# Antibody replacements at the surface of alkylmercury lyase

A tryptophan on a helix is the most distinctive residue of this site, which also takes in strands and loops bearing charged side chains. The target is alkylmercury lyase from Actinomycetes, and the binder is an antibody Fv.

Target sequence: MQVEILYFEACPNWEETLSRVREAAAIVGCEIDIRCRPISSDAEASASLLAGSSTVLVDGSDAFDDAVQVDELACRVYRTDSGFAGSPTVEHLVSVLRARRGPD

Starting heavy and light chains: VH: QVQLQQPGAELVQPGTSVRLSCKASGYTFTDNIMHWVKQRPGQGLEWIGEIYPGNDNINYNEKFKTKATLTVDKSSSTAYMQLSSLTSEDSAVYYCTRNLGYGSGFGYWGQGTLVTVSA VL: DIQMTQSPASLSASVGETVTITCRASGNIHKMFAWYQQKQGKSPQLLVYNANNLADGVPSRFSGSESGTQYSLKINSLQPEDFGSYYCQHSFSTPLTFGSGTKLELK

The two are predicted to dock like this:
């Protein structure tokens, strides 16, 4: 399973997203290959699947169904049970990794 | 056990192409990225590129993007690297390698293929 | 692109000595970093993954550590089988890059 984190440096939550992806993978017990991709311009944002910083791609597609691709540098907001946050919860990431892992 | 099998040697002529193979076993081939690494005699390691058989995503080191072409055959669990327009600079050992899967590190390596480009 | 600056290029030491090899990343790589040992004529072998975790079967005299962007491999009480080449590598982003290597020669 390939995981890619798209981010831009000014948004503060991408490092927490990385930590939570690692934690979720350990909980699920799935093998993942993580890459981080800094996005530093609107041109790079337009050429990517960025849906705000940070974006989590699993096997080339956004981890979350509500993703909206953007063409400028912006911070992403995630809907959680307790409101809006700058990073996905570990529980949401666990659910995504389990679904994308498949039945095996 | 995860195994990556490579031919031991290829002797080739300048200006030709060669296709190197890496046959994977012991895991689901589409679950992990395959990497290729170059080592010239007495020199260090250079990352050539990667291919993810799960979605056919390929990333090249820019130094190699016109030299190397990465492909896979999912039905045979085999990764390929074609080297084009061979010169003496291409004489090296070429490794295929795979990440551990539970951490950042290449845990599984092929034995390497020694490519010799003869004058 | 992130470069790995590895030092020293070569090192001579006696059995029983303690040595340290270092790599410095040109940017933050968040422990997405590994150490490899290569014996002459063999494939590289993973020693340390995630900067500070020993790979299976690696003796406890090896240890990895990090401080900021500097990563270190320490070998306590060198043994004859530890002599060879050592490489660092990051996997934070593409391109992945290796350090230039350290040749460890037994005196």
């Amino acid at each position: 399973m390939q995981v890619e984190i798209l981010y831009f440096e000014a948004c503060p939550n991408w490092e927490e997203t990385l930590s939570r992806v690692r934690e979720a993978a350990a909980i699920v017990g799935c093998e993942i290959d993580i890459r981080c991709r800094p996005i530093s311009s609107d041109a790079e944002a337009s050429a990517s699947l960025l849906a705000g910083s940070s974006t989590v791609l699993v096997d080339g597609s956004d981890a979350f169904d509500d993703a909206v691709q953007v063409d400028e540098l912006a911070c992403r907001v995630y809907r959680t049970d307790s409101g809006f946050a700058g990073s996905p919860t570990v529980e949401h990431l666990v659910s995504v990794l389990r679904a994308r892992r498949g039945p095996d | 056990q995860v195994q990556l099998q490579q031919p031991g040697a290829e002797l080739v002529q300048p200006g030709t192409s060669v296709r190197l193979s890496c046959k994977a076993s012991g895991y689901t081939f589409t679950d992990n990225i395959m990497h290729w690494v170059k080592q010239r005699p007495g020199q260090g390691l250079e990352w050539i590129g990667e291919i993810y058989p799960g979605n056919d995503n390929i990333n090249y080191n820019e130094k190699f993007k016109t030299k190397a072409t990465l492909t896979v055959d999912k039905s045979s669990s085999t990764a390929y690297m074609q080297l084009s327009s061979l010169t003496s600079e291409d004489s090296a050992v070429y490794y295929c390698t795979r990440n551990l899967g539970y951490g950042s590190g290449f845990g599984y390596w092929g034995q390497g293929t020694l490519v010799t480009v003869s004058a | 692109d992130i470069q790995m600056t590895q030092s020293p290029a070569s090192l001579s030491a006696s059995v029983g000595e303690t040595v340290t090899i270092t790599c410095r990343a040109s940017g933050n790589i968040h422990k997405m970093f590994a150490w490899y040992q290569q014996k002459q004529g063999k494939s590289p072998q993973l020693l340390v993954y995630n900067a500070n975790n020993l790979a299976d079967g690696v003796p406890s005299r090896f240890s990895g550590s990090e401080s900021g962007t500097q990563y270190s491999l320490k070998i306590n009480s060198l043994q004859p089988e530890d002599f060879g080449s050592y490489y660092c590598q990051h996997s934070f982003s593409t391109p992945l890059t290796f350090g230039s290597g350290t040749k460890l020669e037994l005196k």

Positions run sequentially along each chain, without a standard antibody numbering scheme. Every structure and binding change here is a computational prediction, not an observation. Each design is compared with the baseline, the best design so far.

## Heavy chain: G to L at position 101

Q: True or false: with G to L at position 101, predicted binding falls below the baseline's.

A: True, far below. Heavy G101, in CDR-H3, makes a backbone-to-backbone hydrogen bond with target I32. With leucine, the model cannot place the antibody reliably. Glycine may allow a close approach or a backbone shape that leucine cannot.

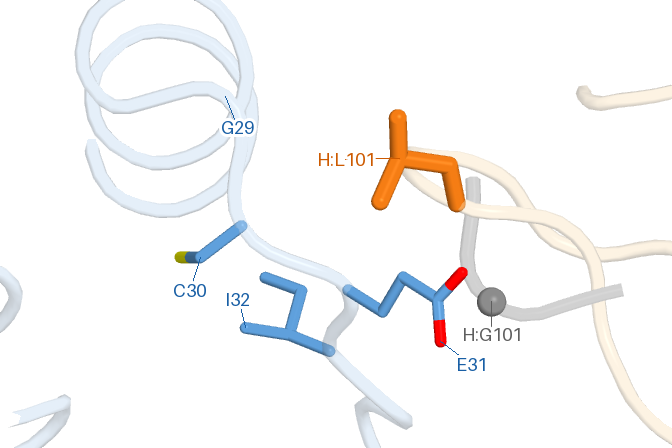
Heavy G to L at position 101 near target E31 and I32, with the old side chain gray, the new one orange and target residues blue. These views use one predicted model apiece and draw its polar contacts as dashes; the text counts only contacts that most of the models share.

## Heavy chain: Y to H at position 52

Q: Does Y to H at position 52 leave predicted binding unchanged?

A: No, it goes down. Heavy Y52, in CDR-H2, rests against target M1, Q2 and D59 and hydrogen-bonds to D59. Histidine only grazes Q2 and D59, probably because it lacks tyrosine's reach.

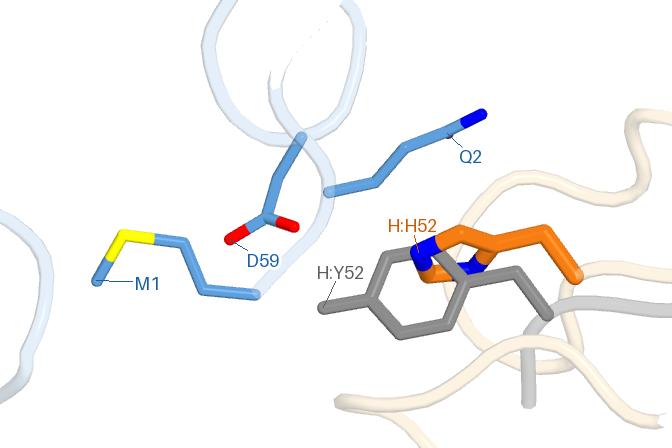
Heavy Y to H at position 52, with target M1, Q2 and D59.

## Heavy chain: R to M at position 98

Q: Can you tell me whether R to M at position 98 tends to improve or spoil binding?

A: It is predicted to spoil it badly. Heavy R98, in CDR-H3, forms a salt bridge with target E31. Methionine is long but uncharged, and no dependable pose emerges, suggesting that the charge matters.

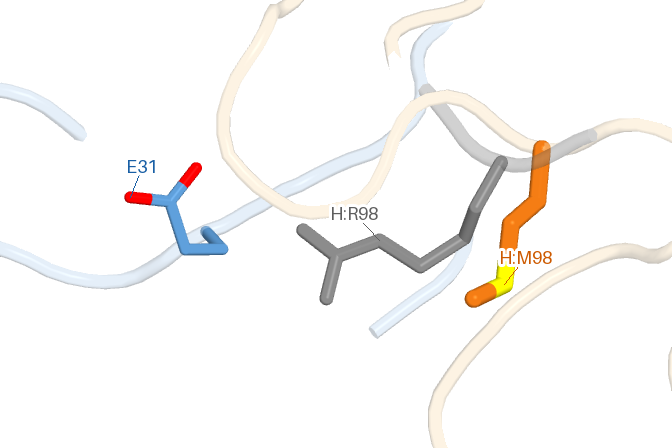
Heavy R to M at position 98, with target E31.

## Heavy chain: N to H at position 55

Q: True or false: with N to H at position 55, the antibody no longer matches the baseline's computed binding.

A: True, it binds less well in the model. Heavy N55, in CDR-H2, hydrogen-bonds to the backbone of target D59. With histidine the pose is uncertain; a ring may not reproduce the amide's geometry.

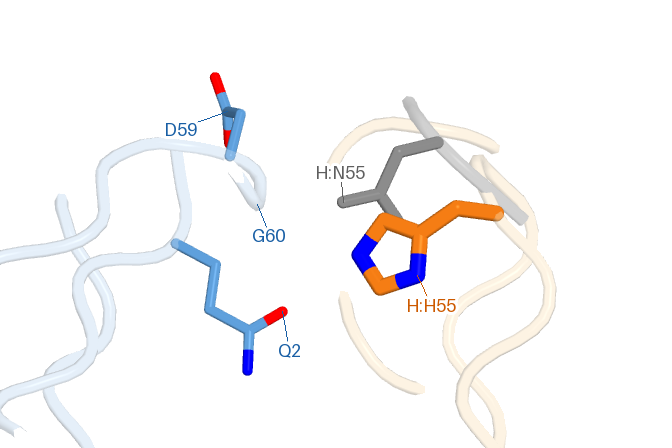
Heavy N to H at position 55, with target Q2, D59 and G60.

## Heavy chain: D to S at position 31

Q: Does D to S at position 31 leave modelled binding as it is?

A: No, it drops. Heavy D31, in CDR-H1, makes a backbone-to-backbone hydrogen bond with target M1, and serine yields no trustworthy pose. Serine has the same backbone groups, so that contact does not explain the loss.

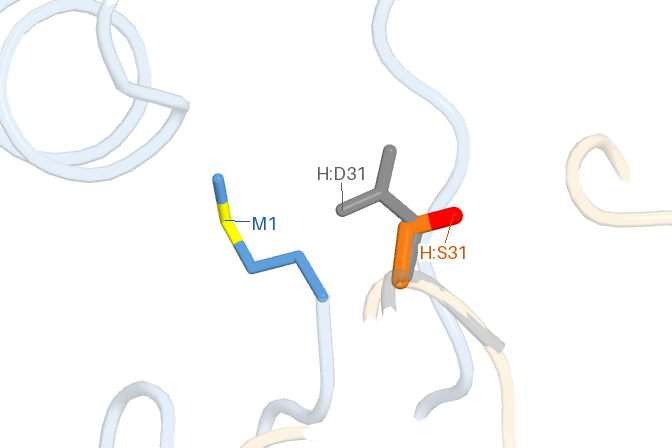
Heavy D to S at position 31, with target M1.

## Heavy chain: G to S at position 101

Q: Would you say G to S at position 101 helps or harms binding?

A: It is expected to harm it greatly. Glycine's backbone bond to target I32 again gives way to an unresolved pose. Serine is small and polar, so leucine's bulk and hydrophobicity are unlikely to be the whole problem.

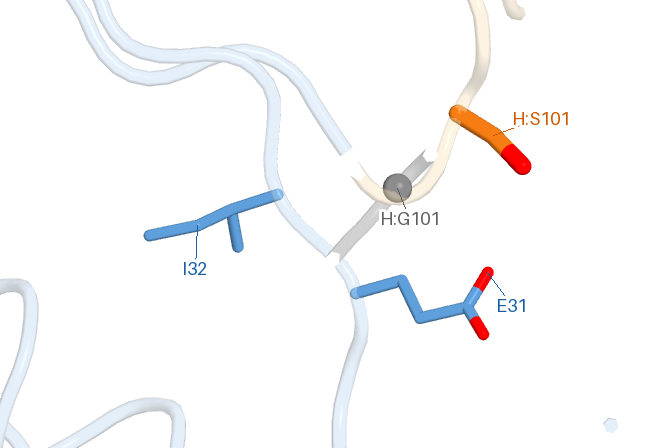
Heavy G to S at position 101, with target E31 and I32.

## Heavy chain: E to Q at position 50

Q: True or false: E to Q at position 50 leaves predicted binding weaker than the baseline's.

A: True, much weaker. Heavy E50, in CDR-H2, forms a salt bridge with target R35. Glutamine keeps the shape but removes the charge, and the model settles on no convincing pose. Charge seems essential here.

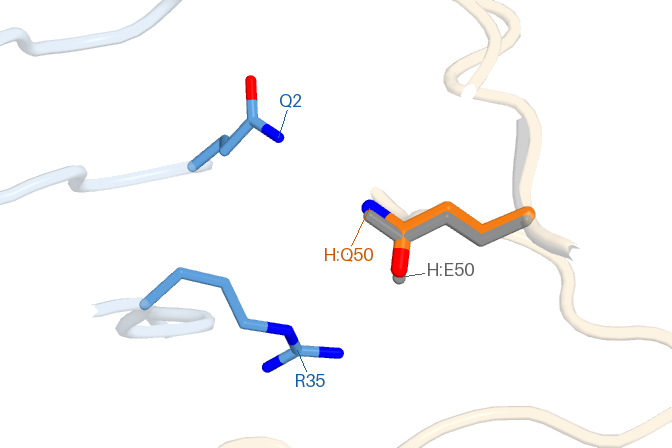
Heavy E to Q at position 50, with target Q2 and R35, the variant laid onto the earlier design's pose.

## Heavy chain: N to S at position 55

Q: Is computed binding unchanged by N to S at position 55?

A: No, it falls. Serine loses the bond to target D59's backbone and merely brushes G60. Heavy I33 also loses contact with target D33, and heavy Y52 with target M1. With both histidine and serine falling short, asparagine's length and amide appear well matched to this loop.

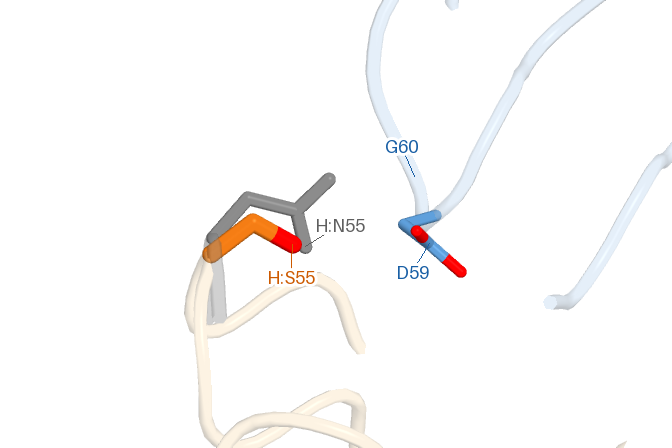
Heavy N to S at position 55, with target D59 and G60, the old binder laid onto the new pose.

## Heavy chain: I to T at position 33

Q: Could you tell me whether I to T at position 33 improves or spoils binding?

A: It is predicted to improve it, and this design becomes the baseline. Heavy I33, in CDR-H1, lies against target Q2 and D33, both polar. Threonine keeps the branched shape and hydrogen-bonds to D33. That better chemical match plausibly outweighs a new closeness between heavy E50 and target D33, both negative.

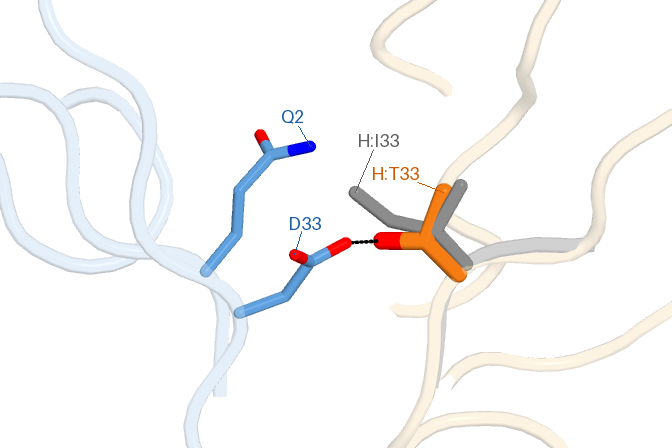
Heavy I to T at position 33, with target Q2 and D33.

## Heavy chain: G to V at position 101

Q: True or false: with G to V at position 101, modelled binding no longer equals the baseline's.

A: True, it is far weaker. Valine leans on target E31, but the backbone bond to I32 is gone. New hydrogen bonds from heavy Y52 to target M1's backbone and heavy N99 to target D33 do not compensate. Like leucine and serine, valine suggests that this position tolerates no side chain.

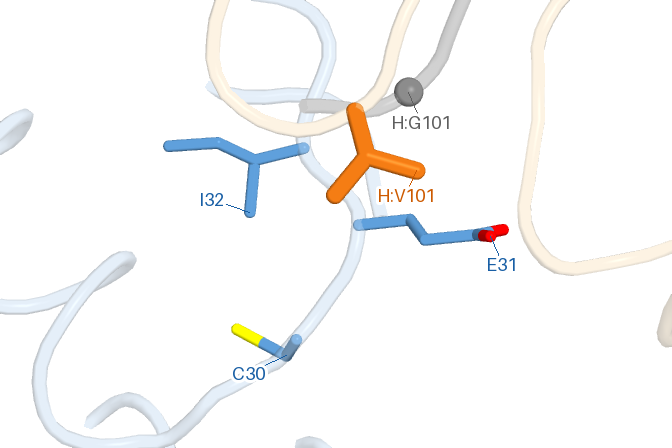
Heavy G to V at position 101, with target C30, E31 and I32.

## Heavy chain: N to D at position 99

Q: Does N to D at position 99 leave expected binding unchanged?

A: Yes, roughly, so the baseline stays. Heavy N99, in CDR-H3, sits against target D33. Aspartate keeps that contact but puts like charges together, while heavy Y52 gains a bond to target M1's backbone. These effects may offset each other.

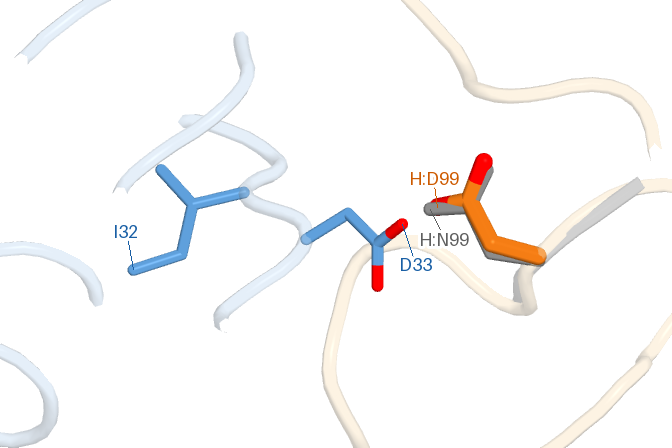
Heavy N to D at position 99, with target I32 and D33.

## Light chain: L to F at position 96

Q: Please tell me: does L to F at position 96 help or hurt binding?

A: The prediction is that it helps, and this design, keeping heavy T33, becomes the baseline. In CDR-L3, both residues lie against target R35, but an aromatic face may suit arginine's flat, positive end better. Heavy E50 also no longer crowds target D33, though heavy N57 loses a hydrogen bond to target Q2.

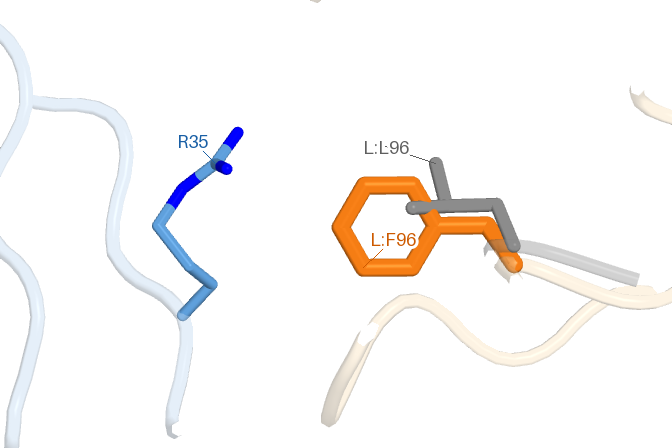
Light L to F at position 96, with target R35.

## Heavy chain: N to V at position 32

Q: True or false: with N to V at position 32, predicted binding falls short of the baseline's.

A: False; it is about the same, and the baseline stays. Heavy N32, in CDR-H1, hydrogen-bonds to target E31, whereas valine simply rests against it. Heavy N57 regains its bond to target Q2, and heavy E50 again nears target D33. The N32 bond seems dispensable.

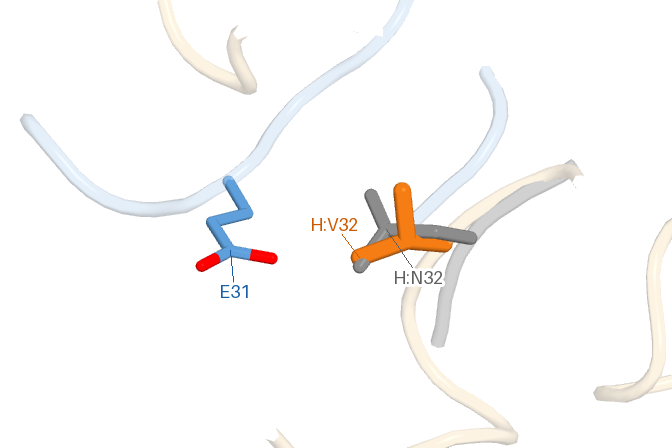
Heavy N to V at position 32, with target E31.

## Light chain: F to Y at position 92

Q: Does F to Y at position 92 leave computed binding where it is?

A: No, it drops sharply. Light F92, in CDR-L3, nestles against target Y7, W14 and C36, with a backbone-to-backbone bond to C36. Tyrosine keeps the W14 and C36 contacts but trades packing against Y7 for a hydrogen bond, and heavy T33 gains one to target D33. The contacts hardly explain so large a loss; perhaps the hydroxyl is costly to bury.

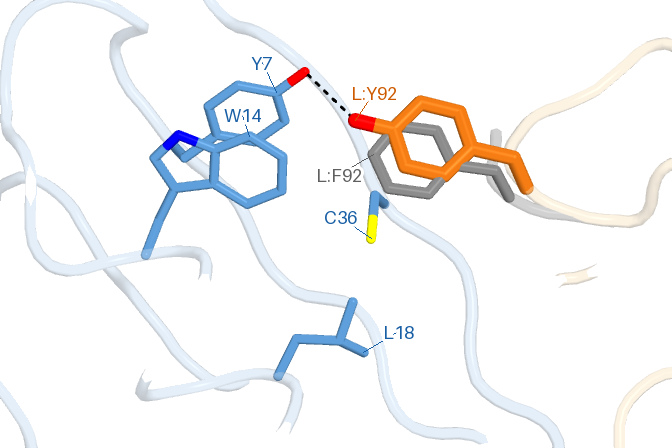
Light F to Y at position 92, with target Y7, W14, L18 and C36.

## Light chain: M to I at position 32

Q: Would you expect M to I at position 32 to improve or spoil binding?

A: In the model it spoils it severely. Light M32, in CDR-L1, touches target L18 and I34; isoleucine reaches only L18. Light F96 loses contact with target R35 and heavy N32 its bond to target E31, although heavy T33 bonds to target D33. A shorter, branched side chain probably fits this hydrophobic patch poorly.

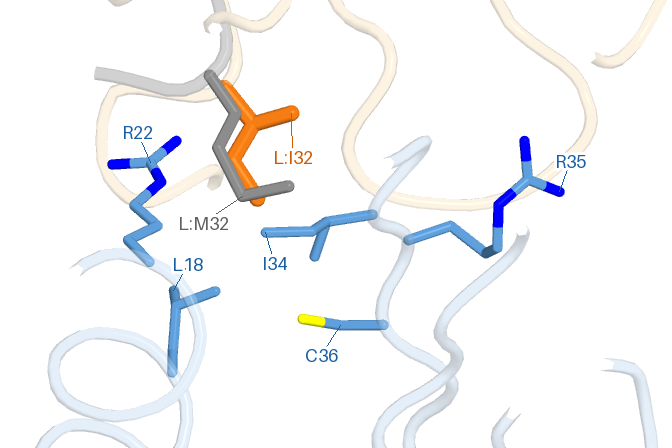
Light M to I at position 32, with target L18, I34 and R35.

## Light chain: S to Y at position 91

Q: True or false: with S to Y at position 91, predicted binding is poorer than the baseline's.

A: True. Either residue at this CDR-L3 position only skims target I34 and R35. Heavy T33 and N99 gain hydrogen bonds to target D33, and heavy N57 to target Q2, but heavy G101 loses its backbone bond to target I32. The bulky ring may disturb neighbouring CDR-H3.

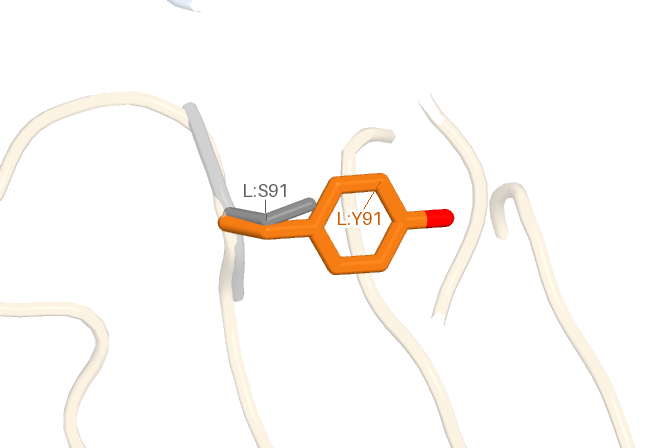
Light S to Y at position 91, with no target residue close enough to be drawn.

## What this target wants

The best design carries heavy I to T at position 33 and light L to F at position 96. It is predicted to bind far better than the start, with moderate confidence in the interface.

Final sequences: VH: QVQLQQPGAELVQPGTSVRLSCKASGYTFTDNTMHWVKQRPGQGLEWIGEIYPGNDNINYNEKFKTKATLTVDKSSSTAYMQLSSLTSEDSAVYYCTRNLGYGSGFGYWGQGTLVTVSA VL: DIQMTQSPASLSASVGETVTITCRASGNIHKMFAWYQQKQGKSPQLLVYNANNLADGVPSRFSGSESGTQYSLKINSLQPEDFGSYYCQHSFSTPFTFGSGTKLELK

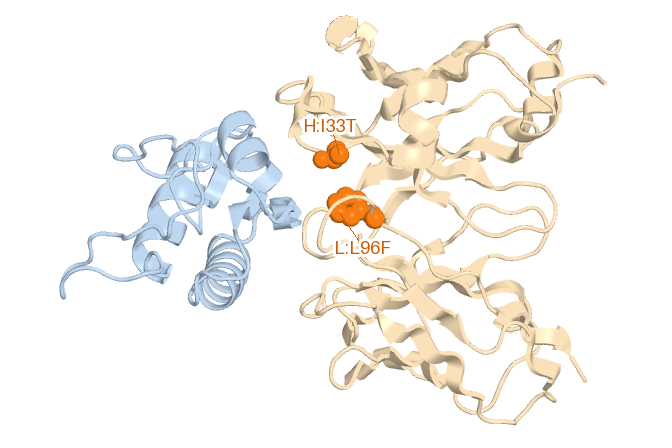
The whole final complex, with the target pale blue, the binder pale orange and side chains that differ from the start as orange spheres.

The predictions favor opposite charges at heavy E50 and R98, facing target R35 and E31, and glycine at heavy 101 for the backbone bond to target I32. They favor heavy Y52 and N55 at target D59, aspartate over serine at heavy 31, and a small polar threonine at heavy 33, whose hydrogen bond goes to target Q2 in the final model. Heavy 32 and 99 each tolerate the replacement tried.

On the light chain, they favor phenylalanine at 96 against target R35, phenylalanine at 92 beside target Y7 and W14, and flexible methionine at 32 across target L18 and I34. Light H30 also contacts the target's helix but is untested.

They argue against neutralizing the salt bridges, adding a side chain at heavy 101, a hydroxyl at light 92, branching at light 32 or bulk at light 91. Extra hydrogen bonds alone do not ensure better predicted binding.